# Substitutions in a minibinder against a fungal N-terminal domain-containing protein

The target was a fungal N-terminal domain-containing protein from Sordariales, or possibly one domain of it.

Target sequence: METLEGLGLAANILQFCQAVGSFISQAHEIYRAGPAALGKVNDLRDISKDLHKMLSEMQRQDAQMKERHPTETSQLTLHNECLALLQDLTCSLDQLGLPENPGKRESIMIAFKTRWNRSKIEDLELRIASFRHQLVLGLLVTLR

Starting minibinder: SPRSRRILAFLADLKETYREAKPSLEEKIARVKDPEQREKLLQLQKVLQEAYEEIVRNARALL

Predicted complex (target, then binder):
Amino acid sequence: METLEGLGLAANILQFCQAVGSFISQAHEIYRAGPAALGKVNDLRDISKDLHKMLSEMQRQDAQMKERHPTETSQLTLHNECLALLQDLTCSLDQLGLPENPGKRESIMIAFKTRWNRSKIEDLELRIASFRHQLVLGLLVTLR
Amino acid sequence: SPRSRRILAFLADLKETYREAKPSLEEKIARVKDPEQREKLLQLQKVLQEAYEEIVRNARALL
């Protein structure tokens, strides 16, 4: 039986996945529009900061849940796998960490494209879609 | 075709699972007294419904 704390964490994980989807959409737009979209790089940085904050909060929730419910190993295992994947995705997003200051606009775009090529963006897109589907199916099975 | 039969079996199984999960979540929401926790469960309900509908659409597109 899913606990209320576990369901709350699952909701936050799904919201994180939606936020990653927004990041991917913006990254595609930057690639499509090129230098004209450099303002959107700041948007990506803001999204990445929000994702890090969300992950930190979910890690705290998971730690509290483990302390309170140490015997619920099956639900904990699912959440650990989810959090590990999200940590890996967040580390991939950190590679987009452009200097706050300074540099020419072209230097910022080069740094972005060097760290985030189209192949990495497409790989992230596939991973998050697969993960989201697995999580949803697992939650539905748990709730029924 | 064998592939189409597998997709249809998946959809039938998914629909039945959601049919059982939806009222279970509604019952949990009705029993929660803490407004903050209730709001989180309502958010989960919305996200699960939207995700379910998307999975159904994607699977049907493969038919």

All structures and effects on binding described here came from computation rather than experiment.

## Candidate 1: L25→F and L44→E

With L25→F in the binder's first helix and L44→E in its second, computed binding fell sharply. In the starting design, L25 had rested on target L143, and L44 on target L7 and A11. The candidate could not be placed reliably, perhaps because a charge among nonpolar groups is costly, though the larger ring may also have interfered. The starting design remained the incumbent.

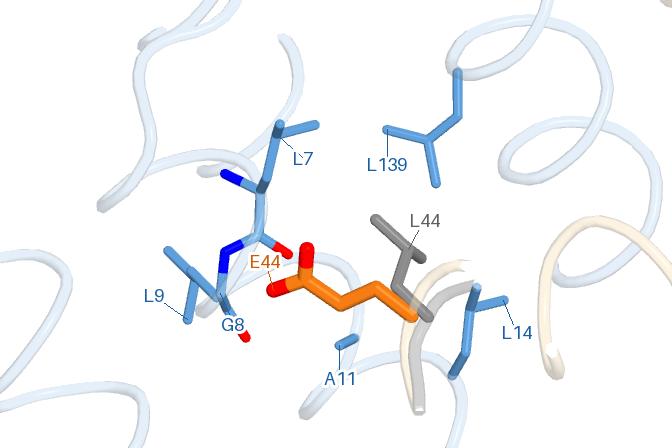
L44→E laid onto the earlier pose near target L7 and A11, with the old side chain gray, the new one orange and target residues blue. Dashes in these pictures mark polar contacts in a single prediction; only those that persist from model to model count as bonds in the text.

## Candidate 2: T17→I and E20→D

The first-helix substitutions T17→I and E20→D were predicted to be tolerated, with no clear gain, and were not kept. Isoleucine retained threonine's contacts with target L140 and V141 and added R144. The shorter aspartate still lay against R144, preserving a negative charge beside that arginine.

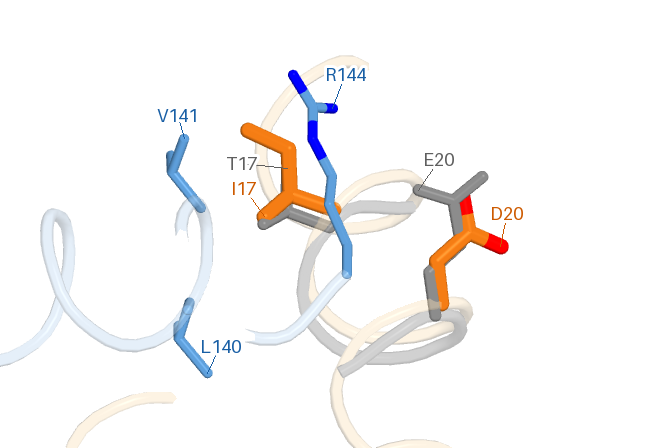
T17→I and E20→D beside target L140, V141 and R144.

## Candidate 3: Y18→A and N58→I

Combining Y18→A with N58→I was expected to hurt badly. The first-helix tyrosine had leaned on target L140, whereas N58 in the second helix had no consistent partner. No dependable bound arrangement emerged. Losing the aromatic ring was a plausible cause, although the pairing left this unproven.

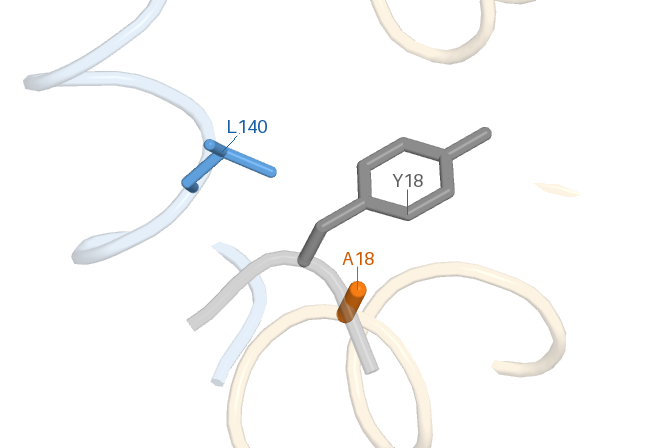
Y18→A next to target L140.

## Candidate 4: A21→V and I55→V

Computed binding went down with A21→V and I55→V. V21 met the same target residues as alanine (L140, L143 and R144), while V55 kept target H133 and V136 and added R132. However, binder S24 lost its hydrogen bond to the L143 backbone, binder K28 left L143, and binder T17 left V141. A branched side chain at 21 may have nudged the first helix away.

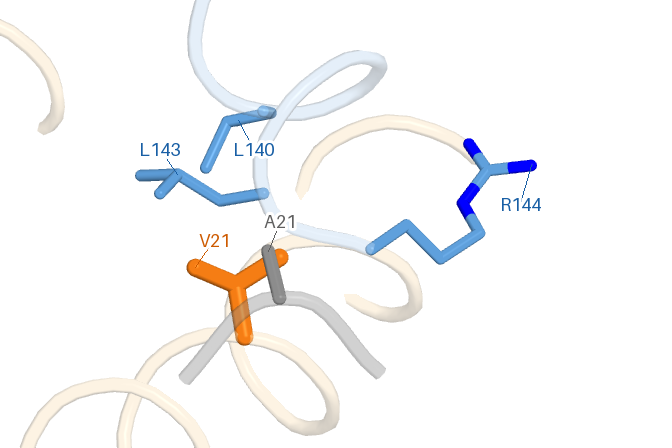
A21→V among target L140, L143 and R144.

## Candidate 5: K40→E and L48→F

The second-helix pair K40→E and L48→F was predicted to be very damaging. K40 had only grazed the target, whereas glutamate touched target G8 and hydrogen-bonded to N12. F48 added target L140 and L143 to leucine's partners, V136 and L139. Meanwhile, binder Q43 lost its hydrogen bond to target Q15, and binder I55 lost V136. The new contacts may have come at the expense of the surrounding fit.

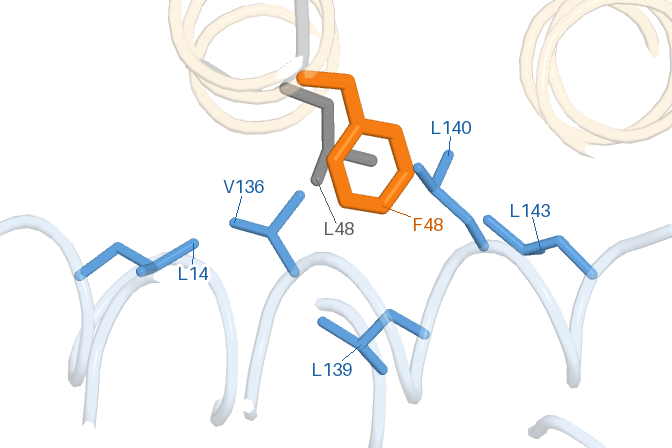
L48→F with target V136, L139, L140 and L143.

## Candidate 6: Q43→T and V47→W

Q43→T with V47→W left computed binding about level, so the incumbent stayed. In the second helix, threonine gave up the hydrogen bond to target Q15, while tryptophan kept valine's contact with target L14 and extended to Q18. The loss and gain may have cancelled, or both may have mattered little.

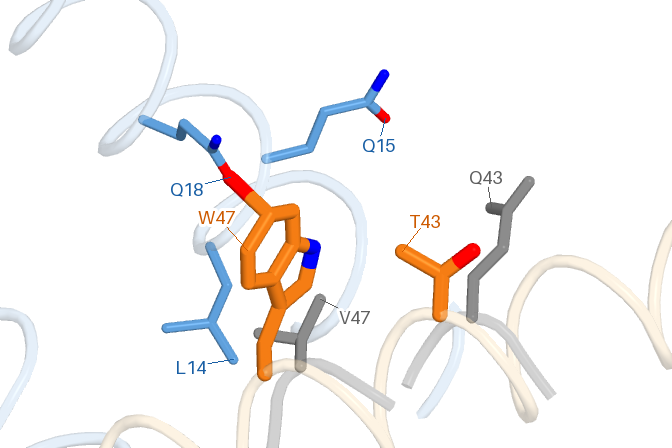
V47→W and Q43→T opposite target L14, Q15 and Q18.

## Candidate 7: L14→I and L25→I

Two substitutions in the binder's first helix, L14→I and L25→I, were expected to hurt. Binder L14 had brushed target L137 and L140, and its replacement settled on L137. Position 25 still met target L143, but the hydrogen bond from binder Q43 to target Q15 disappeared. Isoleucine branches closer to the backbone than leucine, which might have altered how the helices sat.

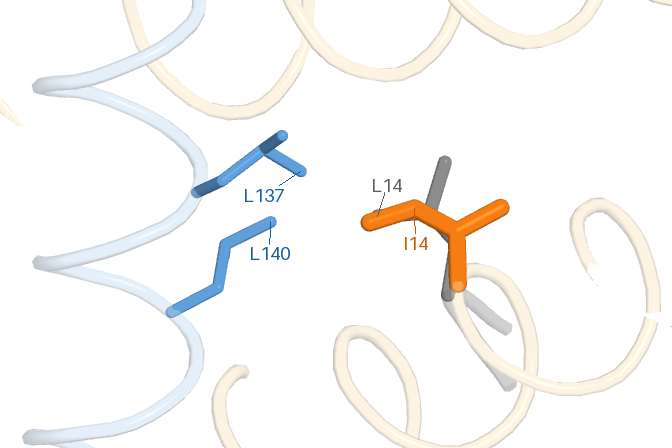
Binder L14→I near target L137 and L140.

## Candidate 8: T17→V and A21→K

Computed binding dropped steeply with T17→V and A21→K. T17 had contacted target L140 and V141, and A21 had nestled among L140, L143 and R144. The new complex was too uncertain to read. Lysine probably suited the site poorly, being long and carrying the same charge as target R144.

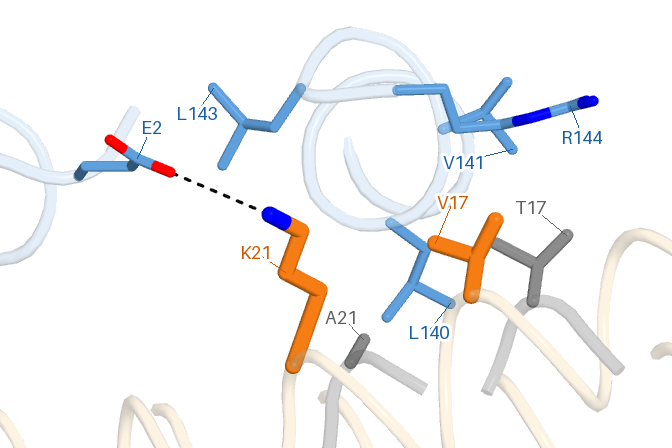
A21→K and T17→V with target L140, V141, L143 and R144.

## Candidate 9: L14→S and L48→I

Together, binder L14→S and L48→I were predicted to be damaging. Serine only skimmed target L137, and position 48 traded target V136 and L139 for L140. A small polar residue at 14 may have weakened the binder's own packing, but the two effects could not be separated.

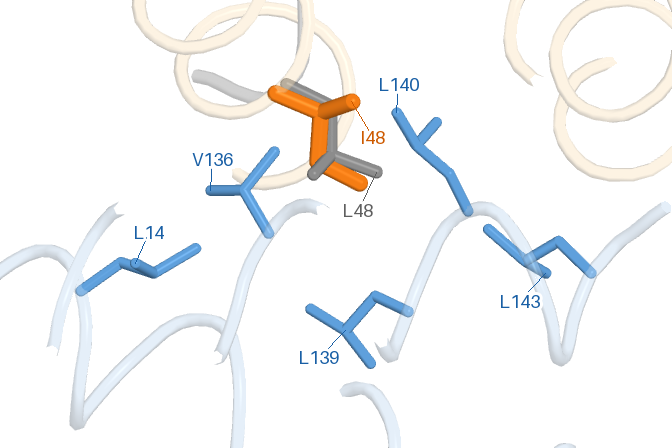
L48→I beside target V136, L139 and L140.

## Candidate 10: A21→Q and A51→W

Enlarging two alanines through A21→Q and A51→W was expected to hurt severely. A21 had fitted against target L140, L143 and R144, while A51 in the second helix had lightly touched R132 and V136. Modelling found no convincing placement, suggesting that at least one site lacked room.

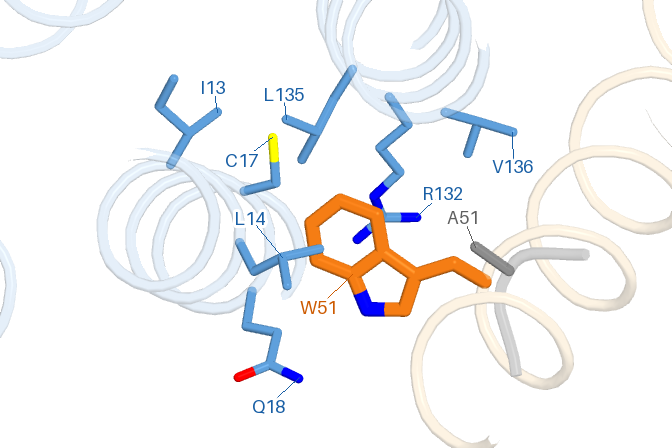
A51→W near target L14, R132, L135 and V136.

## Candidate 11: L44→A and N58→L

L44→A and N58→L sent computed binding far down. Neither new residue could be positioned with confidence. Since N58 had made no lasting target contact, the simpler inference was that alanine could not replace leucine's nonpolar bulk against target L7 and A11. The starting design was still the incumbent.

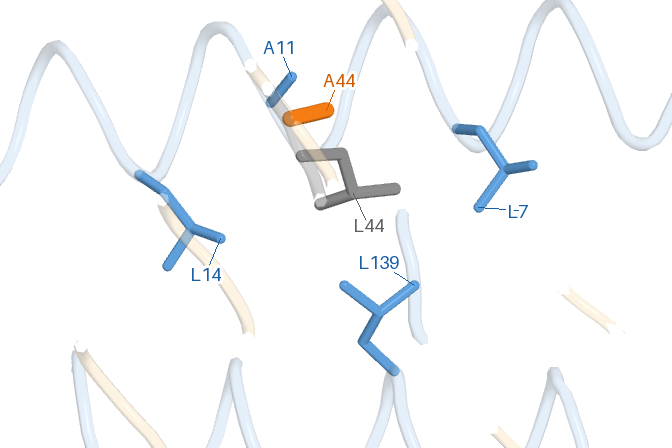
L44→A facing target L7, A11, L14 and L139.

## Candidate 12: Q37→M and V47→Q

The second-helix substitutions Q37→M and V47→Q were predicted to be advantageous, and this candidate became the incumbent. Methionine laid its nonpolar chain on target L4, which Q37 had scarcely reached. Q47 kept the contact with target L14 and hydrogen-bonded to Q18, something valine's side chain cannot do. Elsewhere, binder I55 moved from target V136 to L137, and binder Q43 lost its bond to Q15. Either substitution could have supplied the gain.

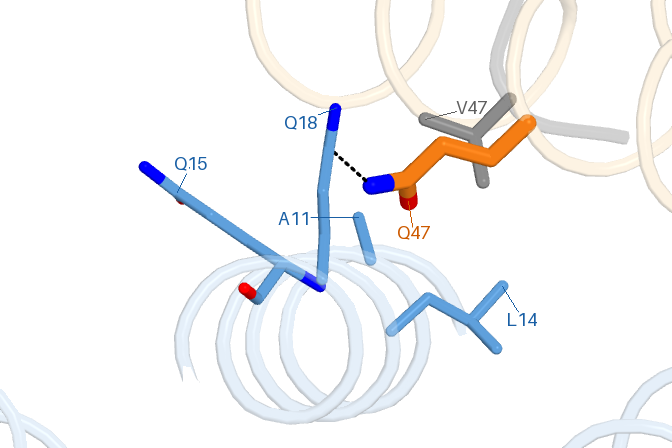
V47→Q with target A11, L14, Q15 and Q18.

## Candidate 13: M37→E and K40→W

Against the new incumbent, M37→E with K40→W lowered computed binding greatly. M37 had covered target L4, and K40 had hovered near G8, A11, N12 and Q61. No trustworthy complex resulted. A charge beside the target's leucine, or a bulky ring at the interface margin, could have been responsible.

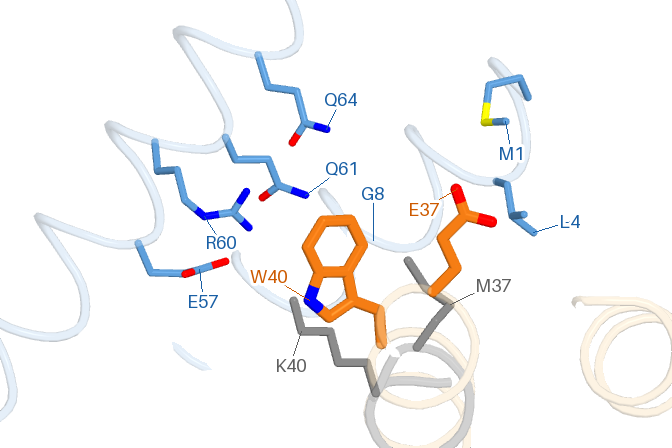
K40→W and M37→E near target L4, G8 and Q61.

## Candidate 14: M37→N and L44→I

M37→N plus L44→I was predicted to be highly damaging. Both positions kept their target partners, L4 for position 37 and L7 and A11 for 44, so the direct contacts explained little. Binder V32 lost target L4, binder L41 shifted from L7 to L4, and Q47 lost its hydrogen bond to Q18. New contacts from binder F10 to H133 and binder I55 to V136 apparently did not compensate.

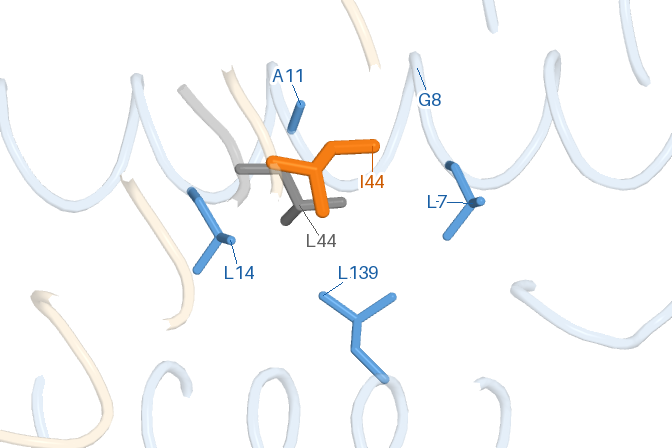
L44→I alongside target L7, G8 and A11.

## Candidate 15: A51→Q and I55→T

Computed binding hardly moved with A51→Q and I55→T, and neither was carried forward. Glutamine maintained the incumbent's contact with target V136. Threonine only brushed H133, where isoleucine had engaged both H133 and L137, and the salt bridge from binder E54 to target R132 vanished. The contacts did not explain why these losses cost so little.

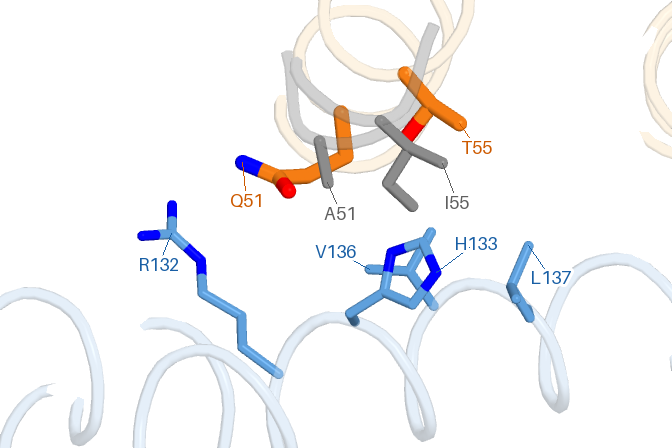
A51→Q and I55→T opposite target R132, H133, V136 and L137.

## Candidate 16: Q43→F and L48→I

Q43→F with L48→I was expected to help, and the candidate replaced the incumbent. Q43 had been marginally in touch with target Q15, whereas phenylalanine spread across target A11, L14, Q15 and Q18. I48 kept V136 and L139 and added L140. Binder L44 gained target A10 and binder E54 hydrogen-bonded to H133, although M37 left L4 and Q47 lost its bond to Q18.

The ring's broad coverage was a plausible source of the gain, but it was never tested alone. L48→I had also appeared in candidate 9, where computed binding fell, a reminder that a pair's outcome is no verdict on either member.

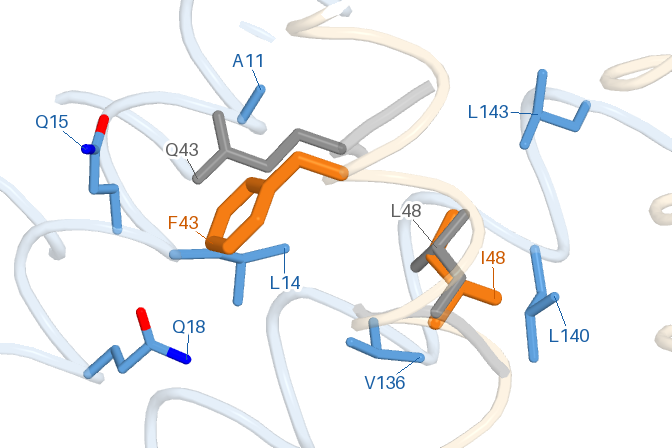
L48→I and Q43→F with target A11, L14, Q15, Q18, V136 and L140.

## The resulting design

Candidate 16 was the best overall. It carried Q37→M, Q43→F, V47→Q and L48→I, all in the second helix. Its computed binding was far above that of the start, and its interface was modelled with confidence.

Final sequence: SPRSRRILAFLADLKETYREAKPSLEEKIARVKDPEMREKLLFLQKQIQEAYEEIVRNARALL

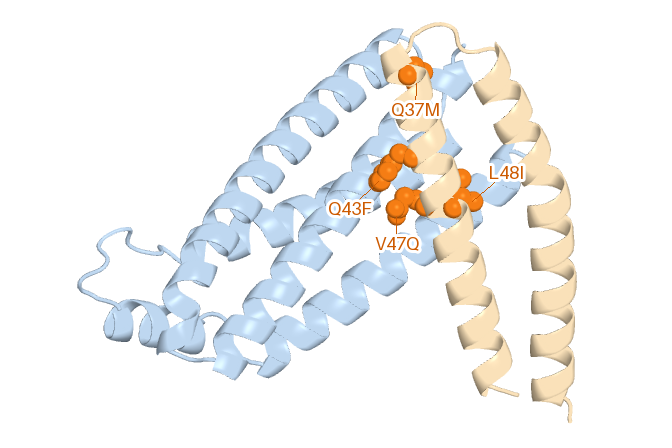
The final complex, with the target pale blue, the binder pale orange and side chains differing from the start as orange spheres.

## What this target wants from a binder

The predictions favored mostly nonpolar coverage of two helical stretches of the target. Around target L140, L143 and R144, the binder's first helix supplied an aromatic Y18, a small A21, a leucine at 25 and a hydrogen bond from S24 to the target backbone. Binder positions 17 and 20 tolerated modest change.

Along target L7 to Q18, the favored second helix offered leucines at 41 and 44, phenylalanine at 43 and glutamine at 47. Methionine at 37 accompanied a gain, though its contact with target L4 did not persist. Along target R132 to L140, the binder presented aliphatic side chains at 48 and 55 and an acidic E54, with some latitude at 51 and 55.

The predictions disfavored every candidate that enlarged A21 or replaced Y18, L25, M37 or L44, as well as those with aromatic bulk at 40, 48 or 51. Because substitutions came in pairs, each is a caution rather than a rule. Extra contacts alone were no guarantee of higher computed binding, so a substitution is best judged by the fit of the whole interface.